User: The target is a penicillinase repressor from Planctomycetia. Its site spans strands, neighbouring loops and parts of helices, and the binder is an antibody Fv.

Target: MAEISPSERELDILKVLWERGESKVREVHEVLNAQQKTAFTTVQTLLRIMAEKGLVRQRAVGRTLFYTPRHTIEQVSSRFLNRVFDGSLDKLVLNMLQAEDVSADEMRQLERLIAKARSAKKKAKE

Starting Fv: VH: QVQLQQWGAGLLKPSETLSLTCAVYGGSLSGIEISWIRQPPGKGLEWIGEIFYTGPTNYNPSLKSRVTMSVDTSKNQFSLKVSSVTAADTAVYFCARLAEGDDGDGVWGKGTTVTVSS VL: QSVLTQPPSASGTPGQRVSISCSGSSSDIGRSYVWWYQQLPGTAPKLLIFGNDDRPSGVPDRFSGSKSGTSASLAISGLRSEDEADYYCAAWDQRLNAMVFGTGTKVTVL

Predicted structure:
């Protein structure tokens, strides 16, 4: 589906599911409400809509609804990169590296990861 | 409460393509996700994958290269294809909606036995 | 490929309590609710326990489930001859993005 791109609120819910795993509405609500006051019925409605859109799996047993994310973090991260940074990985990396608190050791680790990823991409083209 | 009825070819030769159909009765397709699960003779259950009624699929990584699922919304039918079959694909194949409704039981098809000759 | 580990068999006499373990990992049971299915001979599986410890309508309260960490357990108290079946745990594996089933336990009533 070319239109599977979560909104900001939907992404907040997906983050909860990626961290917690399979969750009920109340469990998602508790996490979100602890971060910023959010009505239970808002979370319930968002999860139902997300299930209809194919962003989450919904399993129902009686009145109990269980949710898991349908997409991986990598799949959603790729869409986020395109929307916020226009697919520009260097803009994303520069913004993150210009963020305070990146140590010299972390910078060296990132350099190694970038080199490793560049080497892997070069091998895939060969 | 929706009901599932399944059918398809039961006897195959190696290298052929397994093709099964699962029809949904007694309700709308809206919101329906169908899972396919198989069970080799005398063995346990293996999840093959799932398809949402709007088309998105998700396959067991161990089978992904050979599996295709589709939905025909005009017929309320879901399909499973497994290419390049071998004797290891001999199993009873179920389509299922794994959890649904006030009863909470989910809905399973009765199963289709598929035998791949050796 | 992820598999939840169950003992291959368990047995008891009528009236006894039988427990079936289900061992997984942090990517499946550790991050998922555990589901239990009963499969009578020649039939499709039927949901027996959901949400770790809840029963669907029609399932007797002598069936109970629990989860701790990356392991789960199904208990059958007051064992009856109709409980003779195969039992499977199941959980969503978030790393694999796949449902995984346990290896299955055949319960025999002696």

How should I read the comparisons?

Advisor: Every structure and outcome here is computed rather than measured, so treat them as plausible estimates. HC and LC mark the binder's heavy and light chain residues, numbered sequentially along each chain; unmarked residues are the target's. Each trial is compared with the parent sequence, the best design so far.

User: What does HC L98Q do?

Advisor: HC L98, in CDR-H3, only grazes R59. The change is predicted to be beneficial and enters the parent sequence. Glutamine rests against R59, perhaps outweighing the lost HC A99 contact with R59 and lost hydrogen bonds to A60 and E22.

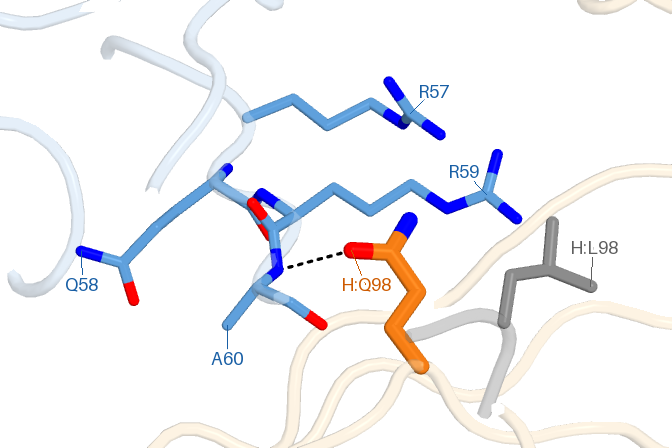
HC L98Q near R59 and A60, with the old side chain gray, the new one orange and target residues blue. These views use one predicted model apiece and draw its polar contacts as dashes; the description keeps to bonds found in a majority of the models.

User: And HC F52S with HC Q98W?

Advisor: HC F52, in CDR-H2, lies against A51, E52 and R70, while HC Q98 meets R59. This pair ranks far higher, and both changes carry forward. Tryptophan covers R59 and V61, while serine just brushes R70. HC T54 and HC N58 gain hydrogen bonds to the E52 backbone and R70 respectively, and HC E100 forms a salt bridge with R48. The broad ring may improve packing while serine lets CDR-H2 settle closer, but their contributions cannot be separated.

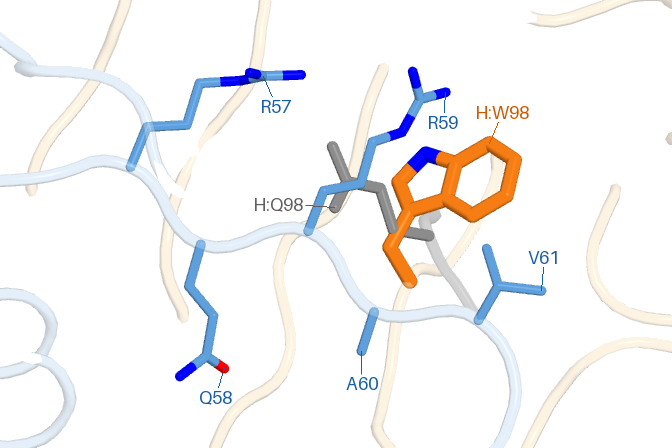
HC Q98W beside R59, A60 and V61.

User: What about HC T54F with LC W92Y?

Advisor: HC T54 hydrogen-bonds to the E52 backbone, and LC W92, in CDR-L3, leans on R57 and T68. The variant is a far poorer predicted binder, with no reliable placement on the target. Phenylalanine lacks threonine's hydroxyl and tyrosine offers a smaller ring, so either could contribute.

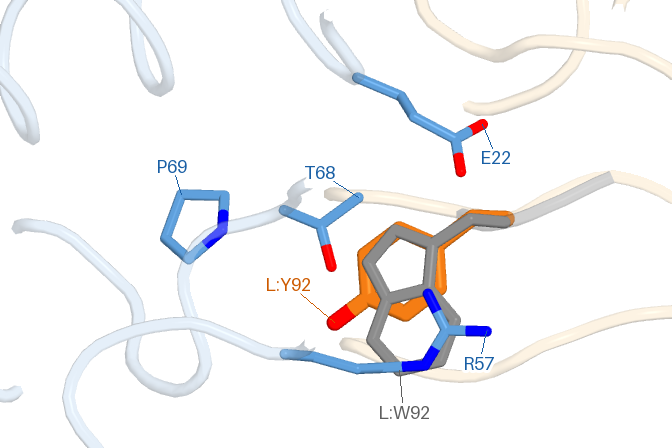
LC W92Y near R57 and T68, with the variant overlaid on the parent sequence's pose.

User: How does HC G101Y fare?

Advisor: This CDR-H3 glycine shares a backbone hydrogen bond with G62. Tyrosine ranks lower. It finds no stable contact, and the R48 salt bridge disappears. The loop probably needs glycine's flexibility to meet G62.

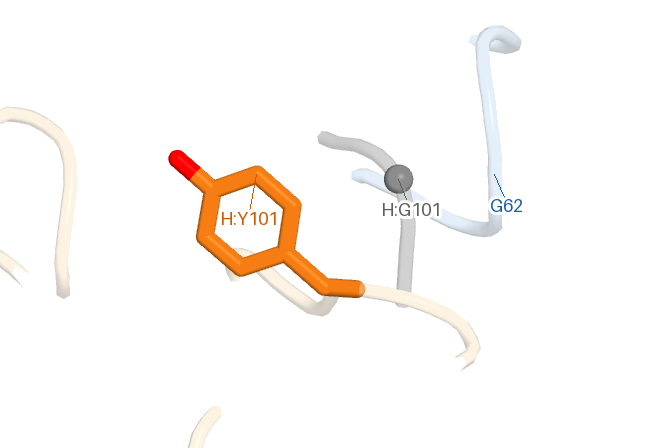
HC G101Y and the target's G62.

User: Suppose we combine LC Y33N and LC Q94R?

Advisor: LC Y33, in CDR-L1, sits against E22, K24 and F66 and hydrogen-bonds with E22 and E27. LC Q94, in CDR-L3, bonds to the W18 backbone. The combination is predicted to be strongly deleterious, and no dependable pose emerges. Asparagine likely cannot match tyrosine's reach and packing, though the arginine may also matter.

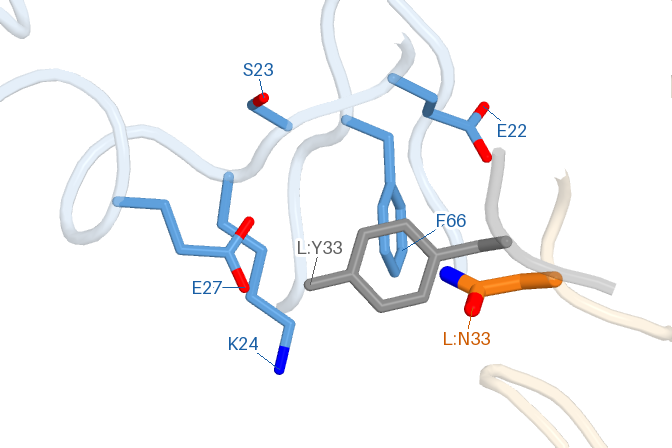
LC Y33N among E22, K24, E27 and F66.

User: What happens with HC T57Q and LC W92Y?

Advisor: HC T57, in CDR-H2, skims R70, and LC W92 contacts R57 and T68. This trial ranks far lower. Glutamine still skims R70; tyrosine keeps T68 and bonds to the P69 backbone but leaves R57. The R48 bridge and HC G101's bond to G62 also go. Losing tryptophan's broad face against arginine is a plausible cause, though it is not isolated.

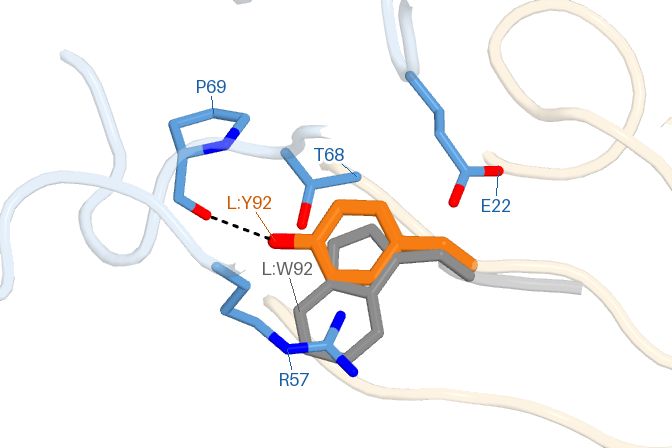
LC W92Y with R57, T68 and P69.

User: And HC P56Q?

Advisor: This CDR-H2 proline nestles against G54 and R70. Glutamine gives a poorer predicted binder. It keeps both contacts, and LC N97 gains a hydrogen bond to Q75, but the E52 backbone bond and R48 bridge are lost. Proline's rigidity may hold nearby HC T54 in place.

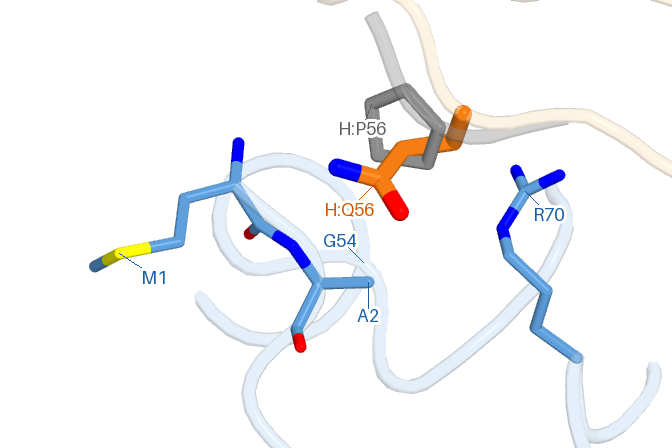
HC P56Q near G54 and R70.

User: How about LC R31G plus LC Q94N?

Advisor: LC R31, in CDR-L1, hydrogen-bonds to the backbones of W18, E19 and E22, and LC Q94 to that of W18. Together the changes are predicted to be deleterious. Glycine retains only the backbone bond to E22, and asparagine hardly reaches G21 and E22. The R48 bridge and HC G101's bond disappear too. Long polar side chains seem necessary to reach this helix end.

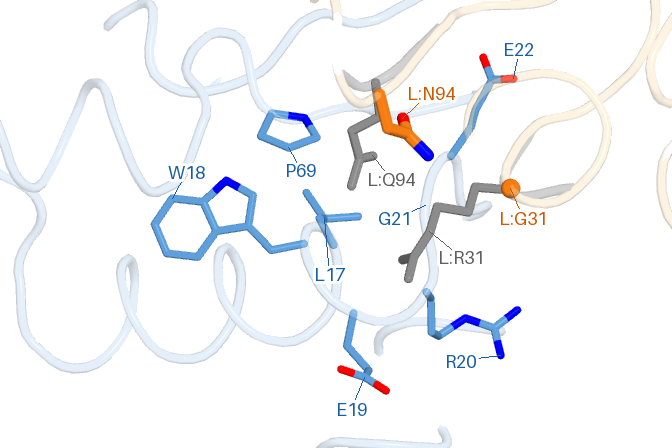
LC R31G and LC Q94N around W18, E19, G21 and E22.

User: What does HC A99I do?

Advisor: HC A99, in CDR-H3, lightly touches A60 and G62. The variant ranks lower. Isoleucine adds only a faint V61 contact, while LC N97 bonds to Q75 and the R48 bridge is lost. Its branched bulk may disturb the loop without adding useful packing.

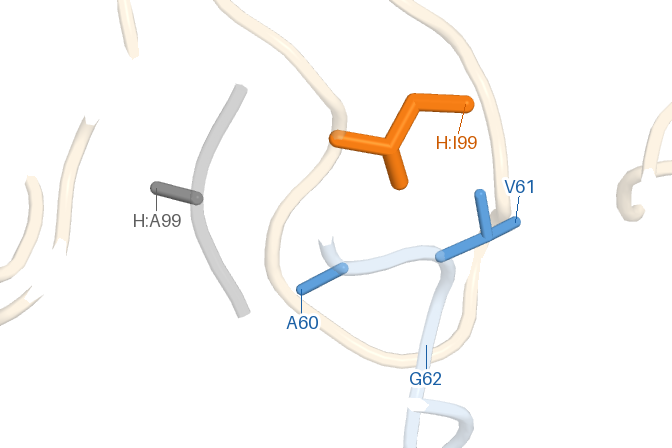
HC A99I near A60, V61 and G62, with the old binder overlaid on the new pose.

User: And HC P56I with HC G101V?

Advisor: The proline contacts G54 and R70, and the glycine bonds to G62. The result is a poorer predicted binder. Isoleucine keeps only R70, and valine has no lasting contact. The E52 bond and R48 bridge vanish, and LC Q94 trades its W18 bond for contact with G21. Both original residues probably help shape their loops.

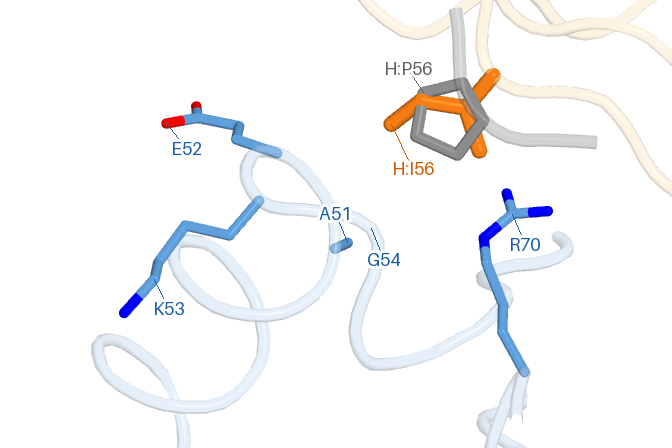
HC P56I beside E52, G54 and R70.

User: What about LC F50E?

Advisor: This framework phenylalanine lies against V61 and F66. Glutamate is predicted to be strongly deleterious, leaving the Fv without a trustworthy pose. The likely reason is that a charge, costly to bury, replaces a ring on a hydrophobic patch.

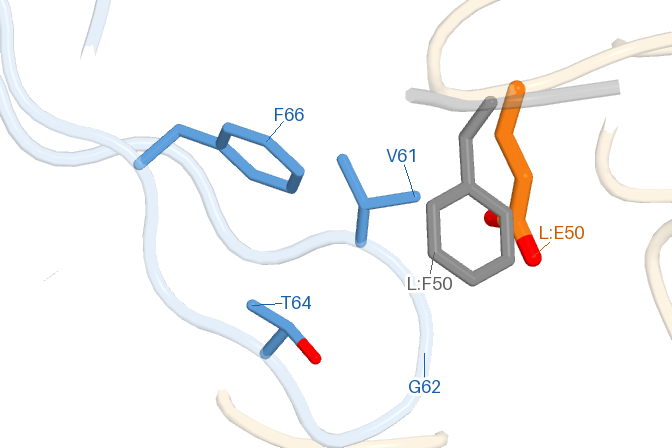
LC F50E near V61 and F66.

User: How do HC E33S and LC Q94N fare together?

Advisor: HC E33, in CDR-H1, forms a salt bridge with R70, and LC Q94 bonds to the W18 backbone. The pair ranks lower. Serine scarcely meets R70, asparagine shifts to G21 and the E22 backbone, and the R48 bridge goes. Losing R70's charge partner may matter, although neither change is tested alone.

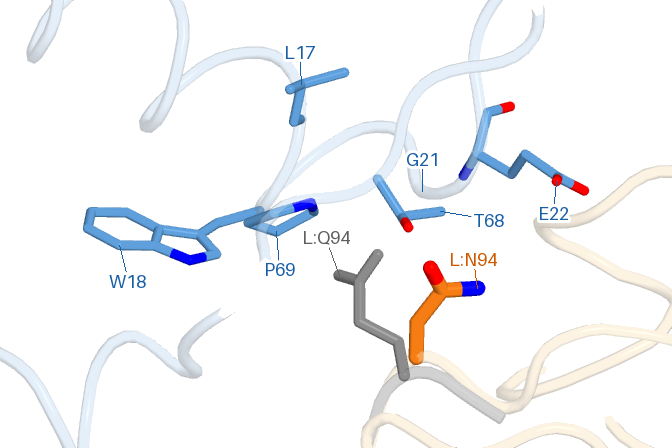
LC Q94N with W18, G21 and E22.

User: And HC Y53N with HC T57Y?

Advisor: In CDR-H2, HC Y53 grazes E52 and HC T57 grazes R70. This variant is a poorer predicted binder. Asparagine has no stable contact, and tyrosine remains marginal at R70. HC E50 gains a salt bridge to R70, but the E52 bond and R48 bridge are lost. The changed residues' own contacts explain little here.

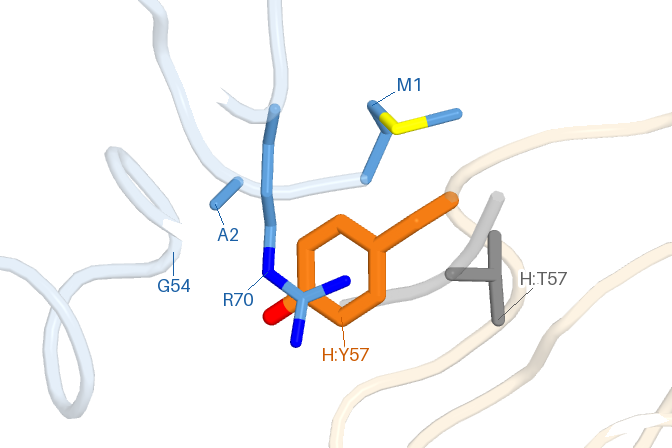
HC T57Y near G54 and R70.

User: What happens with HC T54K and HC P56I?

Advisor: The threonine touches E52 and bonds to its backbone; the proline meets G54 and R70. These changes are predicted to be deleterious. Lysine hardly reaches E52, isoleucine contacts A2 and R70, and the R48 bridge is lost. Opposite charge apparently does not replace the short hydrogen bond, at least with proline also gone.

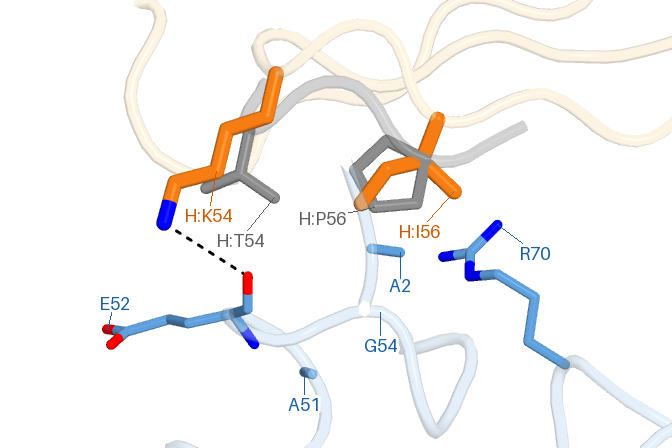
HC P56I and HC T54K among A2, E52, G54 and R70.

User: How about HC Y53P?

Advisor: HC Y53 makes just a glancing contact with E52. Proline ranks far lower. It has no steady contact, and both the E52 bond and R48 bridge disappear. Its constrained backbone may distort CDR-H2 beside HC T54.

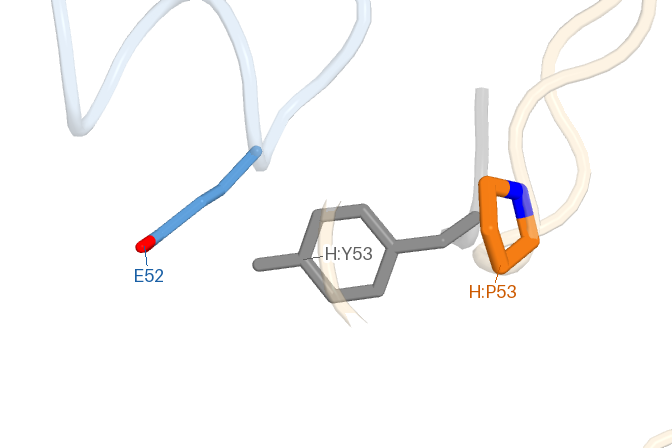
HC Y53P and the target's E52.

User: Suppose we pair HC P56R with LC R31G?

Advisor: HC P56 rests on G54 and R70, while LC R31 bonds to W18, E19 and E22. This is a far poorer predicted binder. The new arginine keeps G54 but sits near R70, and glycine retains only the E22 bond. The pose shifts, and HC T54, HC N58 and HC G101 lose hydrogen bonds. Charge repulsion plausibly compounds the loss of light chain anchoring.

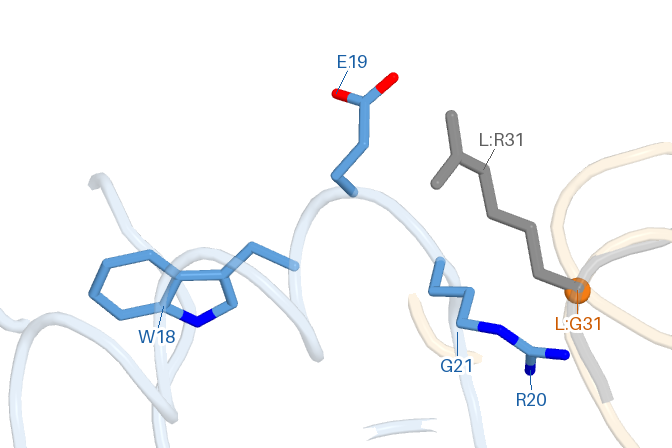
LC R31G beside W18 and E19.

User: And HC T57H with LC Y33D?

Advisor: HC T57 brushes R70, and LC Y33 engages E22, K24, E27 and F66. The pair ranks far lower, with no reliable pose. Aspartate removes the ring and would bring negative charge near E22 and E27, a likely cause, though histidine's share is unknown.

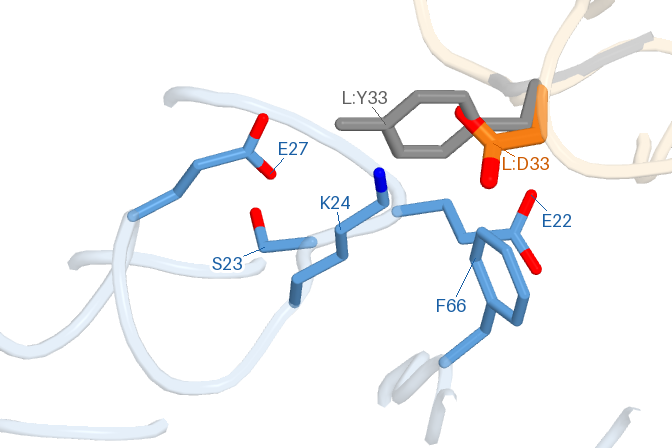
LC Y33D near E22, K24, E27 and F66, with the variant overlaid on the parent sequence's pose.

User: Which design ranks highest overall?

Advisor: The one from the second trial, carrying HC F52S and HC L98W relative to the start. It is a far better predicted binder than the starting Fv, and its interface is modelled with moderate confidence.

Final Fv: VH: QVQLQQWGAGLLKPSETLSLTCAVYGGSLSGIEISWIRQPPGKGLEWIGEISYTGPTNYNPSLKSRVTMSVDTSKNQFSLKVSSVTAADTAVYFCARWAEGDDGDGVWGKGTTVTVSS VL: QSVLTQPPSASGTPGQRVSISCSGSSSDIGRSYVWWYQQLPGTAPKLLIFGNDDRPSGVPDRFSGSKSGTSASLAISGLRSEDEADYYCAAWDQRLNAMVFGTGTKVTVL

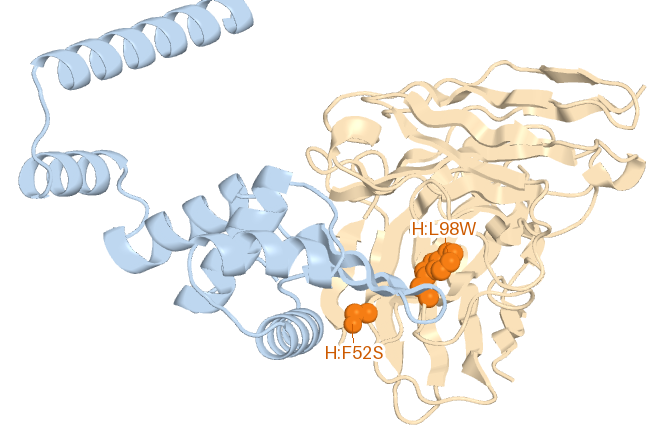
The whole final complex, with the target pale blue, the binder pale orange and side chains that differ from the start as orange spheres.

User: So what does this target want from a binder?

Advisor: The predictions favor broad aromatic side chains over the target's strands: HC W98, LC W35 and LC F50 around R59, V61 and F66, and LC W92 against R57 and T68. They favor acidic HC E33 and HC E50 opposite R70 and R57, and HC E100 opposite R48, a bridge that many lower-ranked variants lose.

Around W18 to E27, they favor the ring and hydroxyl of LC Y33 and the long hydrogen-bond donors LC R31 and LC Q94. In the heavy chain loops, they favor small polar HC S52, HC T54 and HC N58, rigid HC P56 and flexible HC G101. Several of these preferences rest only on paired changes or modelled contacts.

They argue against charge on the V61 and F66 patch, like charges beside R70 or E22 and E27, extra bulk at HC positions 99 and 101, and proline at HC position 53.